# Designing an antibody against an unc-89 Ig-like domain

The target is an Ig-like C2-type domain of the muscle M-line assembly protein unc-89 from Caenorhabditis elegans.

Target sequence: PGFFKELSAIQVKETETAKFECKVSGTKPDVKWFKDGTPLKEDKRVHFESTDDGTQRLVIEDSKTDDQGNYRIEVSNDAGVANSKVPLT

Starting antibody Fv, with each chain numbered sequentially: VH: QVQLVQSGAEVKKPGASVKVSCKASGYIFLKDQITWVRQAPGQGLEWMGWIEPVFGDTNYAQRLQGRVTMTTDTSTSTAYMELRSLRSDDTAVYYCARQKYEYYGQYIAIFDPWGQGTLVTVSS VL: DIQMTQSPSSLSASVGDRVTITCRASQSISSLLNWYQQKPGKAPKLLISAASNLQSGVPSRFSGSGSGTDFTLTISSLQPDDFATYYCQQGYENPYTFGQGTKLEIK

This is the structural model for those sequences.
């Protein structure tokens, strides 16, 4: 797999919603999201979105200063793996 | 078959440095992290840190911060751990292990497989 | 950091005995605990992942259970090959810490 569009760095003010978006290529990739090297979990504020056209989103609502860090998406399948990493500030 | 093969045993004097290698095969090197764990004679397992090979991001145990450096060479699928300013209590077997994440409702970090270990002896 | 406490630190047992080893986490880790076996001079070997998932090639006399903070590793009928040190490791949050180990010796 690979990326038609990689992640872009994001700056948001406290309480605003942060959205990371990319568009992935390849057949039915496995997707993992990481913050600072460890896997992210979905919760009331943190959501993963995936659409049929290959769009992958990470949404962080009600942003807090603790949300700052480096966010990485990993996409993989039998053919290999691809990664994109950007900061949130 | 997934395999991690480490460099040979080393004997060092206090104040020196050691760099242990860990060559991976049988899996996509960029997909998983490499963790380093050491074991002093007769003691338990002490986690040292891990490295993510795509971007080179590292996370080190606090008591080793400033003395340890972990790197990878993705072209050879090899991870390295360097420990500086060696002391006698750094005498241990040093292991690398593949750190993978599997999903069981949440992601679990699993160390599998392990390298065979590298004995580092620090003596005056 | 999540502290993992194993009990007992050591035990002696005979071939054929049923053995249980426990591991307690300082906070809930769901079921995200692994068990490793280490024989003298060898690297640790993964036995059980996620509390209860037996790894390929591991004899069925090994089993694991638990969730939250309390976990057990059970060997239903001890064999000579099982004399080793056993470690639990939480895989819930970084740093992914180990228990201090349980040494299982022949009586």
């Amino acid at each position: 797999p690979g990326f038609f569009k990689e992640l872009s760095a994001i700056q948001v003010k406290e309480t605003e919603t942060a959205k990371f978006e990319c568009k992935v290529s390849g057949t039915k990739p496995d997707v993992k999201w990481f913050k600072d090297g460890t896997p992210l979990k979905e919760d009331k504020r943190v959501h993963f979105e995936s659409t049929d056209d290959g769009t992958q989103r990470l949404v962080i609502e009600d942003s807090k200063t603790d949300d700052q860090g480096n966010y990485r998406i990993e996409v993989s399948n039998d053919a290999g793996v691809a990664n994109s990493k950007v900061p949130l500030t | 078959q997934v395999q991690l093969v480490q460099s040979g045993a080393e004997v060092k004097k206090p104040g020196a440095s050691v760099k242990v290698s860990c060559k991976a095969s049988g899996y996509i090197f960029l997909k998983d992290q490499i963790t380093w764990v050491r074991q002093a004679p007769g003691q338990g397992l002490e986690w040292m840190g891990w490295i993510e090979p795509v971007f080179g991001d590292t996370n080190y145990a606090q008591r080793l911060q400033g003395r340890v450096t972990m790197t990878t060479d993705t072209s050879t699928s090899t991870a390295y751990m360097e420990l500086r300013s060696l002391r006698s209590d750094d005498t241990a077997v040093y292991y690398c292990a593949r750190q993978k994440y599997e999903y069981y409702g949440q992601y679990i970090a699993i160390f599998d497989p392990w390298g065979q270990g590298t004995l580092v002896t620090v003596s005056s | 950091d999540i502290q993992m406490t194993q009990s007992p630190s050591s035990l002696s047992a005979s071939v054929g005995d049923r053995v249980t080893i426990t591991c307690r986490a300082s906070q809930s880790i769901s079921s995200l605990l692994n068990w490793y076996q280490q024989k003298p001079g060898k690297a640790p070997k993964l036995l059980i992942s996620a509390a209860s998932n037996l790894q390929s090639g591991v004899p069925s006399r090994f089993s694991g259970s638990g969730s939250g903070t309390d976990f057990t590793l059970t060997i239903s009928s001890l064999q000579p090959d099982d004399f080793a040190t056993y470690y639990c490791q939480q895989g819930y949050e970084n740093p992914y810490t180990f228990g201090q180990g349980t040494k299982l010796e022949i009586k």

All structures and outcomes here are a model's predictions, and none comes from an experiment.

## Round 1

Light N53, in CDR-L2, has no consistent contact with the target. What does a positive charge, N53->R, do here?

Prediction: The variant scores about level with the starting design, which remains the current lead. Arginine finds no steady partner either, so the position probably lies too far away to matter.

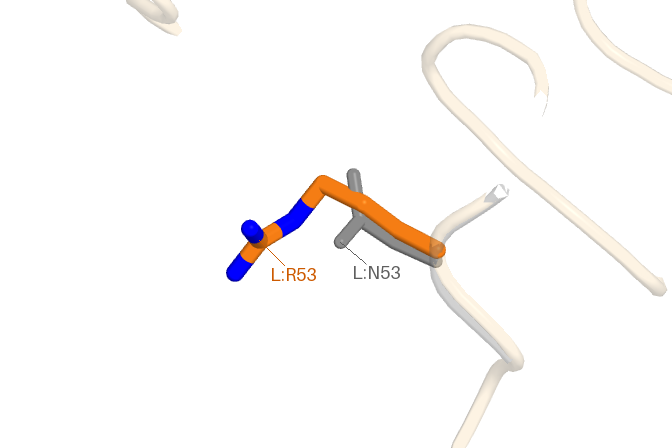
Light N53->R, with the old side chain gray and the new one orange; target residues, blue in close-ups, are too distant to appear here. The close-ups each come from a single predicted structure, whose polar contacts are dashed; the discussion ignores those that don't recur across predictions.

## Round 2

Heavy D57, in CDR-H2, forms a salt bridge with target K85. What happens when D57->M makes it nonpolar?

Prediction: Predicted affinity hardly moves, and D57 stays. Methionine gives up the bridge and rests against target D36 and N70, which may compensate.

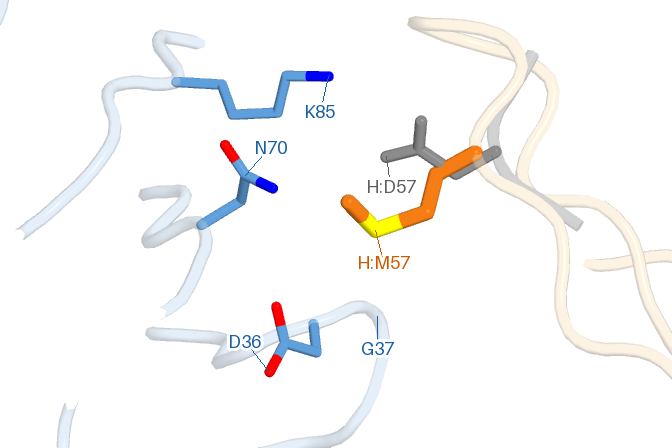
Heavy D57->M with target D36, G37, N70 and K85.

## Round 3

Heavy K31, in CDR-H1, sits near another positive charge, target K32. How does K31->H fare?

Prediction: The variant is predicted to bind more weakly. Histidine removes the like-charge pairing and touches target V81. Both changes look helpful, so the contacts do not explain the loss.

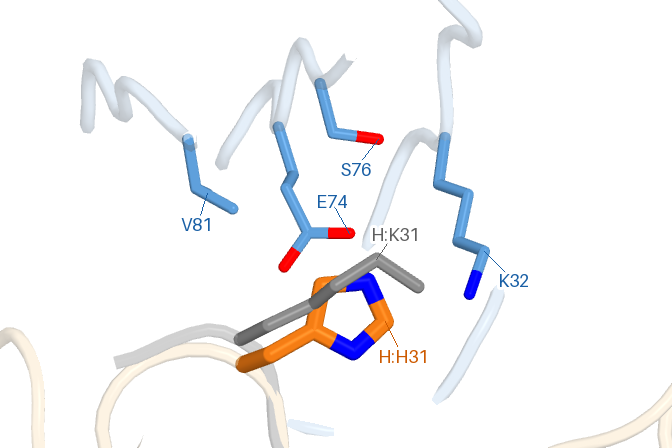
Heavy K31->H with target K32, E74, S76 and V81.

## Round 4

Heavy Y107, in CDR-H3, lies against target K32 and P39. What follows when Y107->L removes its ring?

Prediction: The variant scores about the same as the current lead and is set aside. Leucine touches the same residues, while light Y92 gains a backbone hydrogen bond to target K41. A smaller hydrophobic side chain seems sufficient here.

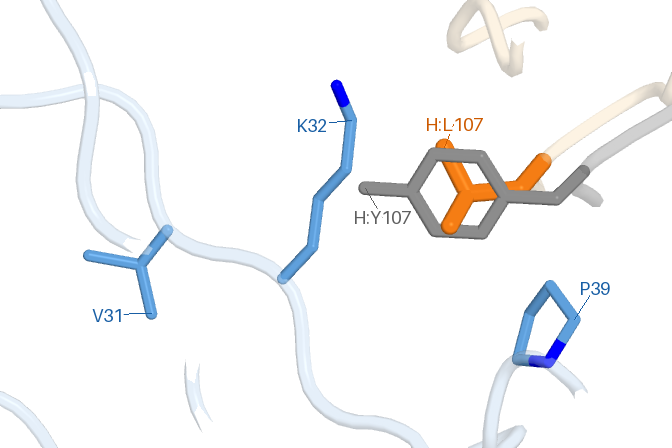
Heavy Y107->L with target V31, K32 and P39.

## Round 5

Light Y92, in CDR-L3, just grazes target K41. Does the larger ring of Y92->W make a difference?

Prediction: Predicted affinity is essentially unchanged, and the mutation is not kept. Tryptophan also only brushes K41. Elsewhere, heavy Q106 loses its hydrogen bond to that lysine and heavy K31 no longer sits near target K32, changes that may cancel.

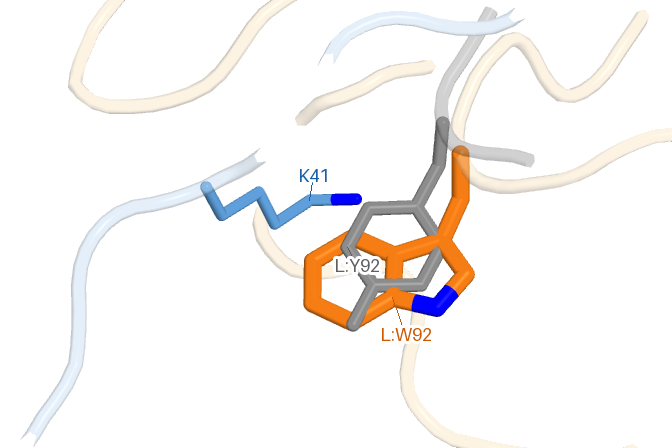
Light Y92->W with target K41.

## Round 6

Heavy Q33, in CDR-H1, hydrogen-bonds to the backbone of target G37. What comes of the longer, charged side chain of Q33->R?

Prediction: The mutation is predicted to destabilize the complex severely. The antibody can no longer be placed reliably on the target. Repulsion from nearby target R72 is a plausible cause.

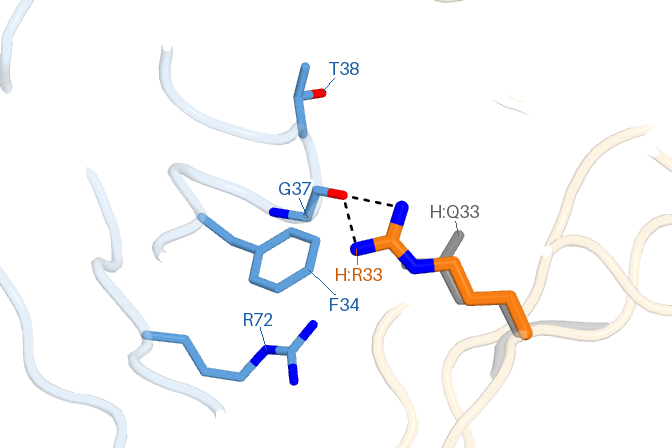
Heavy Q33->R with target F34, G37, T38 and R72.

## Round 7

Heavy Y101, in CDR-H3, makes a backbone hydrogen bond to target K32 and leans on target F34 and P39. How does the site respond to Y101->W?

Prediction: The variant is predicted to bind about as tightly, so Y101 stays. Tryptophan contacts target T38 and P39 instead, and heavy K31 gains a hydrogen bond to target S76. The site appears to tolerate another large aromatic group.

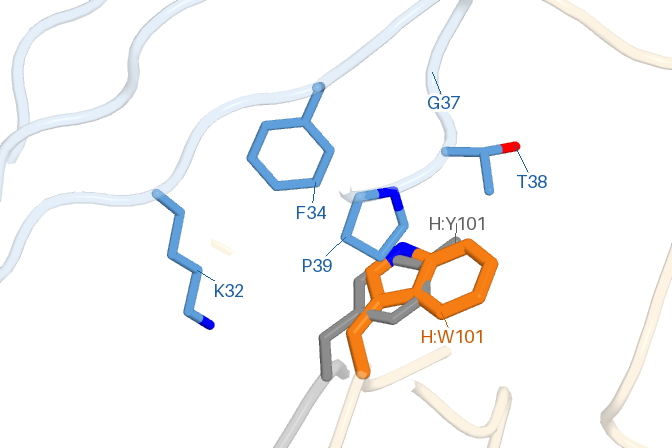
Heavy Y101->W with target K32, F34, T38 and P39.

## Round 8

Heavy K31 neighbors target K32, heavy E52 in CDR-H2 rests against target R72, and heavy Y101 engages target K32, F34 and P39. What does heavy K31->N/E52->R/Y101->F do?

Prediction: The combination scores far below the current lead and yields no trustworthy bound arrangement. Placing arginine beside target R72 is a chemical suspect, but the mutations' effects cannot be separated.

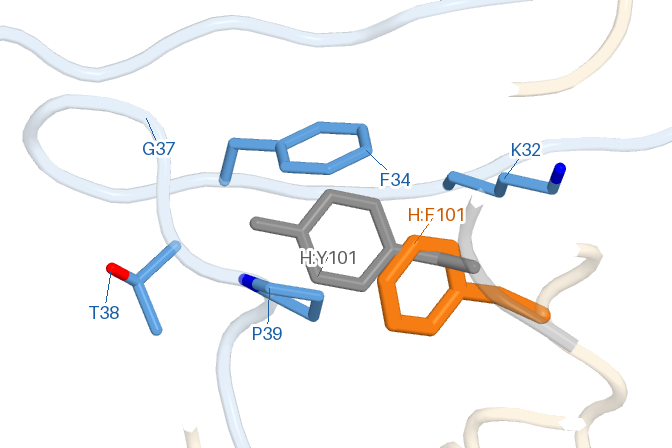
Heavy Y101->F with target K32, F34 and P39.

## Round 9

Heavy F55, in CDR-H2, spreads across target R72, N83, S84 and K85. How does F55->R suit these polar neighbors?

Prediction: Predicted affinity falls sharply, and the binding geometry becomes uncertain. A neutral ring can lie along the carbon stems of arginine and lysine, whereas the new arginine probably meets repulsion from their charged tips.

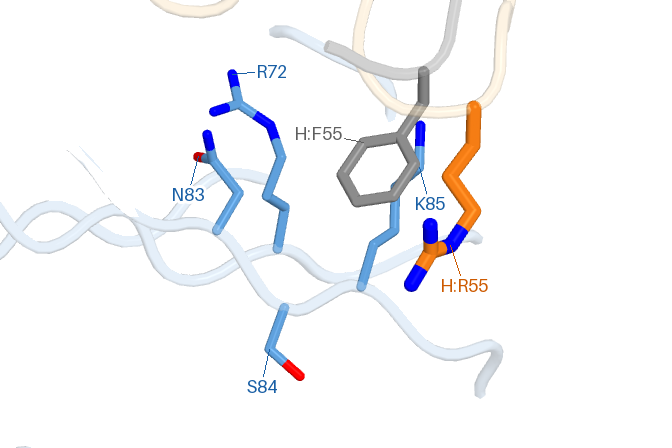
Heavy F55->R with target R72, N83, S84 and K85.

## Round 10

Heavy Q33 still holds its hydrogen bond to the backbone of target G37. What if it becomes aromatic, through Q33->Y?

Prediction: This variant is predicted to bind more tightly and becomes the current lead. Tyrosine keeps the backbone bond, settles against G37 and adds a hydrogen bond to target R72. Unlike arginine, it offers reach without positive charge, which likely suits this spot.

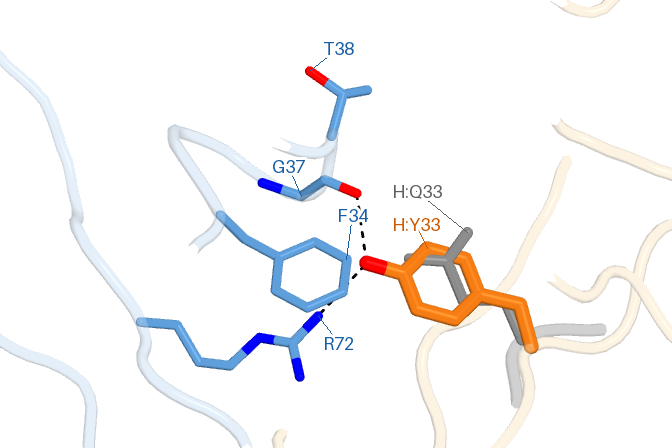
Heavy Q33->Y with target F34, G37, T38 and R72.

## Round 11

Heavy N59, in CDR-H2, has no steady partner, heavy Y107 lies against target K32 and P39, and light Y92 grazes target K41. What results from heavy N59->Y/Y107->L with light Y92->E?

Prediction: Predicted affinity rises, and all three mutations enter the current lead. Light E92 forms a salt bridge with target K41, heavy L107 keeps the old contacts, and heavy Y59 brushes target T38. Heavy Y33 now reaches target F34, while light N94 trades packing against target T38 for a hydrogen bond to it. The salt bridge is an appealing explanation, since leucine alone is neutral in round 4, but no variant isolates its contribution.

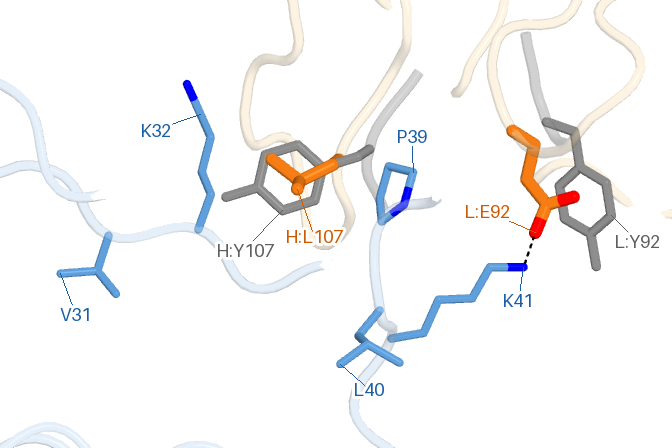
Heavy Y107->L and light Y92->E with target K32, P39 and K41.

## Round 12

Heavy I28, in CDR-H1, skims target G80 and V81. Heavy Y101 lies against target K32, F34 and P39, and light N94, in CDR-L3, hydrogen-bonds to target T38. Where does heavy I28->D/Y101->Q with light N94->S land?

Prediction: It scores far below the current lead. Heavy D28 only grazes target V81, heavy Q101 retains just the backbone bond to target K32, and light S94 has no lasting contact. The lost ring packing and the lost T38 bond may both contribute.

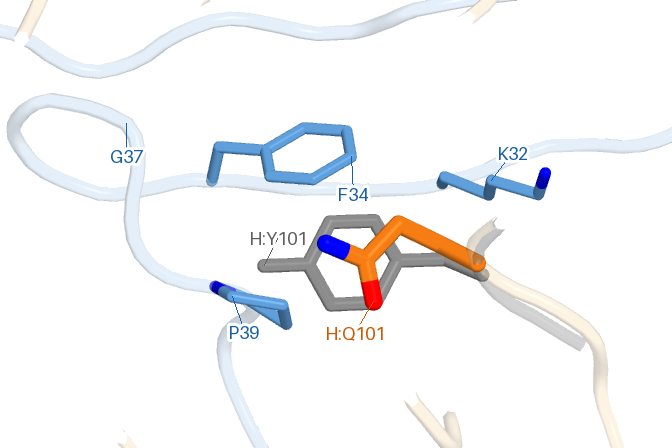
Heavy Y101->Q with target K32, F34, G37 and P39.

## Round 13

Heavy Y33 engages target F34, G37 and R72, heavy Y59 brushes target T38, and heavy L107 touches target K32 and P39. What happens when heavy Y33->Q/Y59->N/L107->Y restores the original heavy chain, leaving light E92 in place?

Prediction: The variant is predicted to bind much more weakly. Heavy Q33 keeps only the bond to target G37, heavy N59 loses touch, and heavy Y107 contacts only target P39. Light E92 also loses its salt bridge with target K41, suggesting that this pairing depends on the heavy-chain residues.

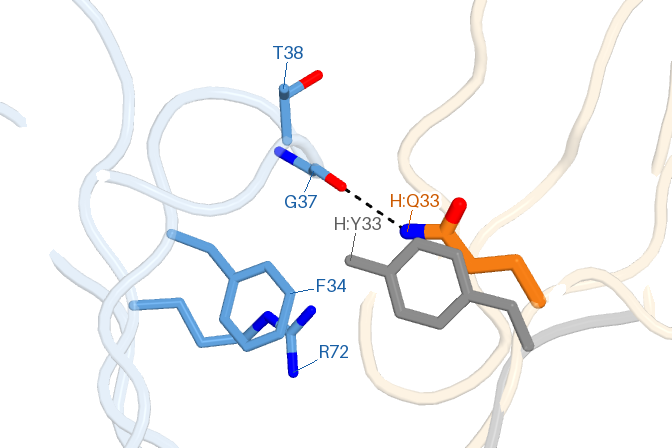
Heavy Y33->Q with target F34, G37, T38 and R72.

## Round 14

In the current lead, heavy K31 makes only glancing contact with target E74, S76 and V81. What does the rigid ring of K31->P bring?

Prediction: Predicted affinity falls. Proline sits closer against E74 and V81, but heavy V54 in CDR-H2 loses contact with target N83. Since histidine also scores below lysine, length or charge may matter here, though the contacts leave that unsettled.

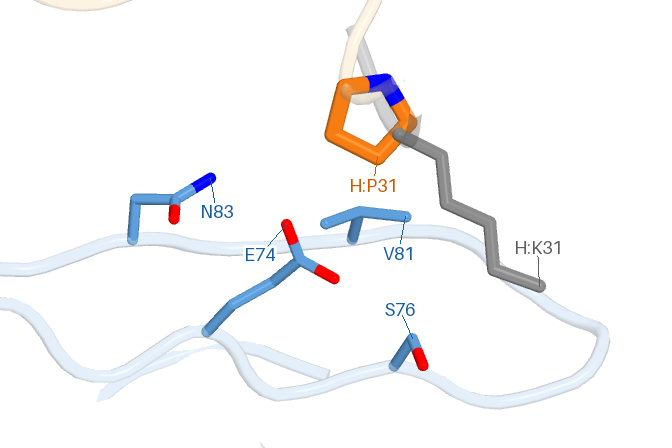
Heavy K31->P with target E74, S76, V81 and N83.

## Round 15

Heavy Y101 combines a backbone hydrogen bond to target K32 with packing against target K32, F34 and P39. What is the effect of shrinking it through Y101->V?

Prediction: This mutation is predicted to destabilize the complex greatly. Valine keeps the backbone bond, but its packing is limited to P39. Heavy Q106 also loses contact with target K41, and heavy L107 with target K32. Given that tryptophan is tolerated, a large ring probably both covers this patch and supports CDR-H3.

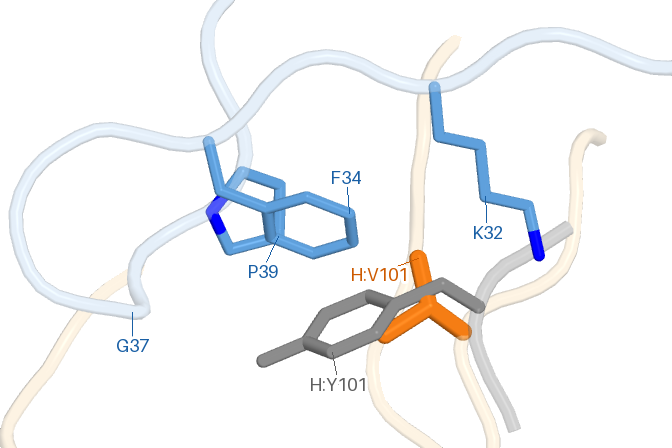
Heavy Y101->V with target K32, F34, G37 and P39.

## Round 16

Heavy E52 rests against target R72, heavy Y101 covers target K32, F34 and P39, and heavy L107 shares K32 and P39. How does heavy E52->Q/Y101->F/L107->E compare?

Prediction: The combination scores below the current lead. Heavy Q52 and E107 keep their predecessors' contacts, and salt bridges appear from E107 to target K32 and from heavy K31 to target E74. Heavy F101 keeps its backbone bond to target K32 but stops packing against it, and heavy Y33 loses target F34. Lost packing, or the lost negative charge near target R72, may outweigh the bridges, though no single mutation can be blamed.

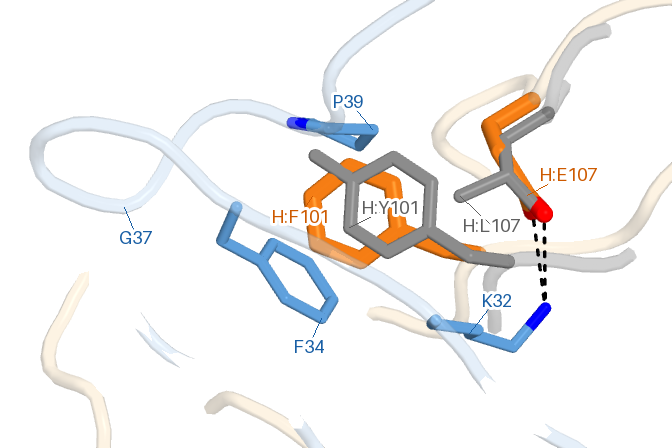
Heavy Y101->F/L107->E with target K32, F34, G37 and P39.

## Round 17

Heavy W50, in CDR-H2, lies against target G37. What does W50->L, smaller but still hydrophobic, do?

Prediction: Predicted affinity falls steeply. Leucine makes no steady contact, and a new hydrogen bond from heavy Q106 to target K41 does not compensate. Glycine has no side chain to meet the antibody halfway, so a broad ring is probably needed to reach its backbone.

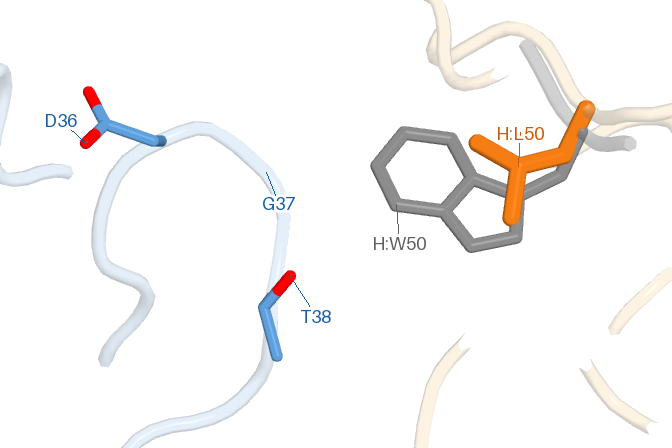
Heavy W50->L with target D36, G37 and T38.

## Round 18

Heavy L30, in CDR-H1, only just reaches target V81. What changes with L30->Y?

Prediction: The variant scores on a par with the current lead and is not adopted. Tyrosine makes fuller contact with V81, but heavy V54 loses target N83, possibly an even trade.

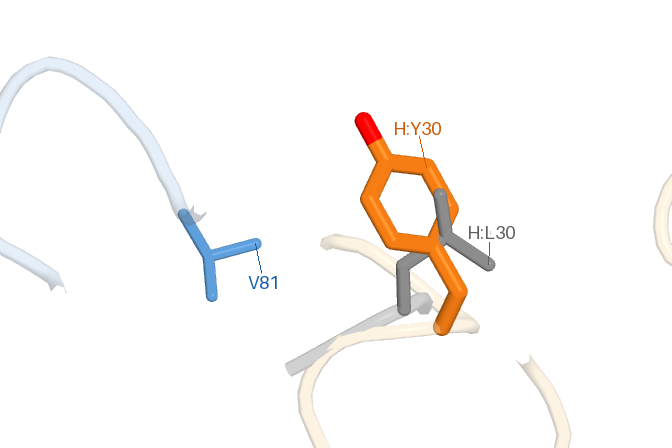
Heavy L30->Y with target V81.

## The resulting design

The overall best is the design from round 11, carrying heavy Q33->Y/N59->Y/Y107->L and light Y92->E. It is predicted to bind far more tightly than the starting design, with moderate confidence in the modelled interface.

Final sequence: VH: QVQLVQSGAEVKKPGASVKVSCKASGYIFLKDYITWVRQAPGQGLEWMGWIEPVFGDTYYAQRLQGRVTMTTDTSTSTAYMELRSLRSDDTAVYYCARQKYEYYGQLIAIFDPWGQGTLVTVSS VL: DIQMTQSPSSLSASVGDRVTITCRASQSISSLLNWYQQKPGKAPKLLISAASNLQSGVPSRFSGSGSGTDFTLTISSLQPDDFATYYCQQGEENPYTFGQGTKLEIK

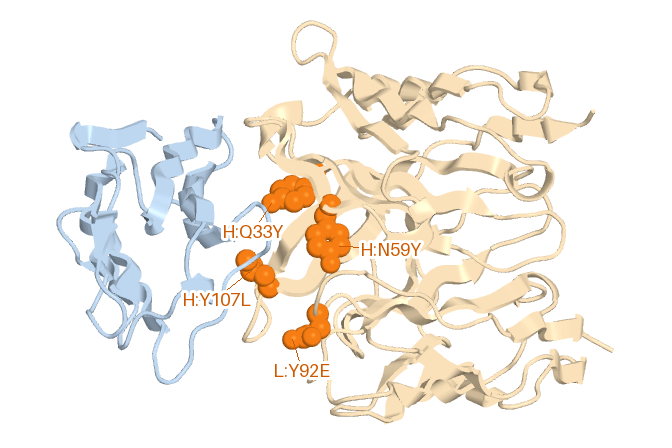
The whole final complex, with the target pale blue, the antibody pale orange and the side chains that differ from the start as orange spheres.

## What this target wants from a binder

The predictions favor aromatic side chains around the target loop containing G37 and P39 and on the adjoining strands. Heavy Y33 reaches both the backbone of target G37 and target R72, and it is the only single mutation that raises predicted affinity. Heavy W50 covers target G37, heavy Y101 covers target F34 and P39, and heavy F55 lies across target R72, N83 and K85. At heavy 107, leucine serves as well as tyrosine.

Around this core, the favored design sets acidic residues beside basic ones: heavy E52 by target R72, heavy D57 by target K85, and light E92 by target K41. Their individual value is less certain, since methionine can replace D57 and the others change only in combinations. The same caution applies to light N94 and heavy Y59 near target T38.

The predictions disfavor arginine close to target R72, smaller aliphatic residues at heavy 50 or 101, and histidine or proline at heavy 31. They favor keeping the aromatic core intact, because added contacts elsewhere, even salt bridges, do not reliably raise predicted affinity.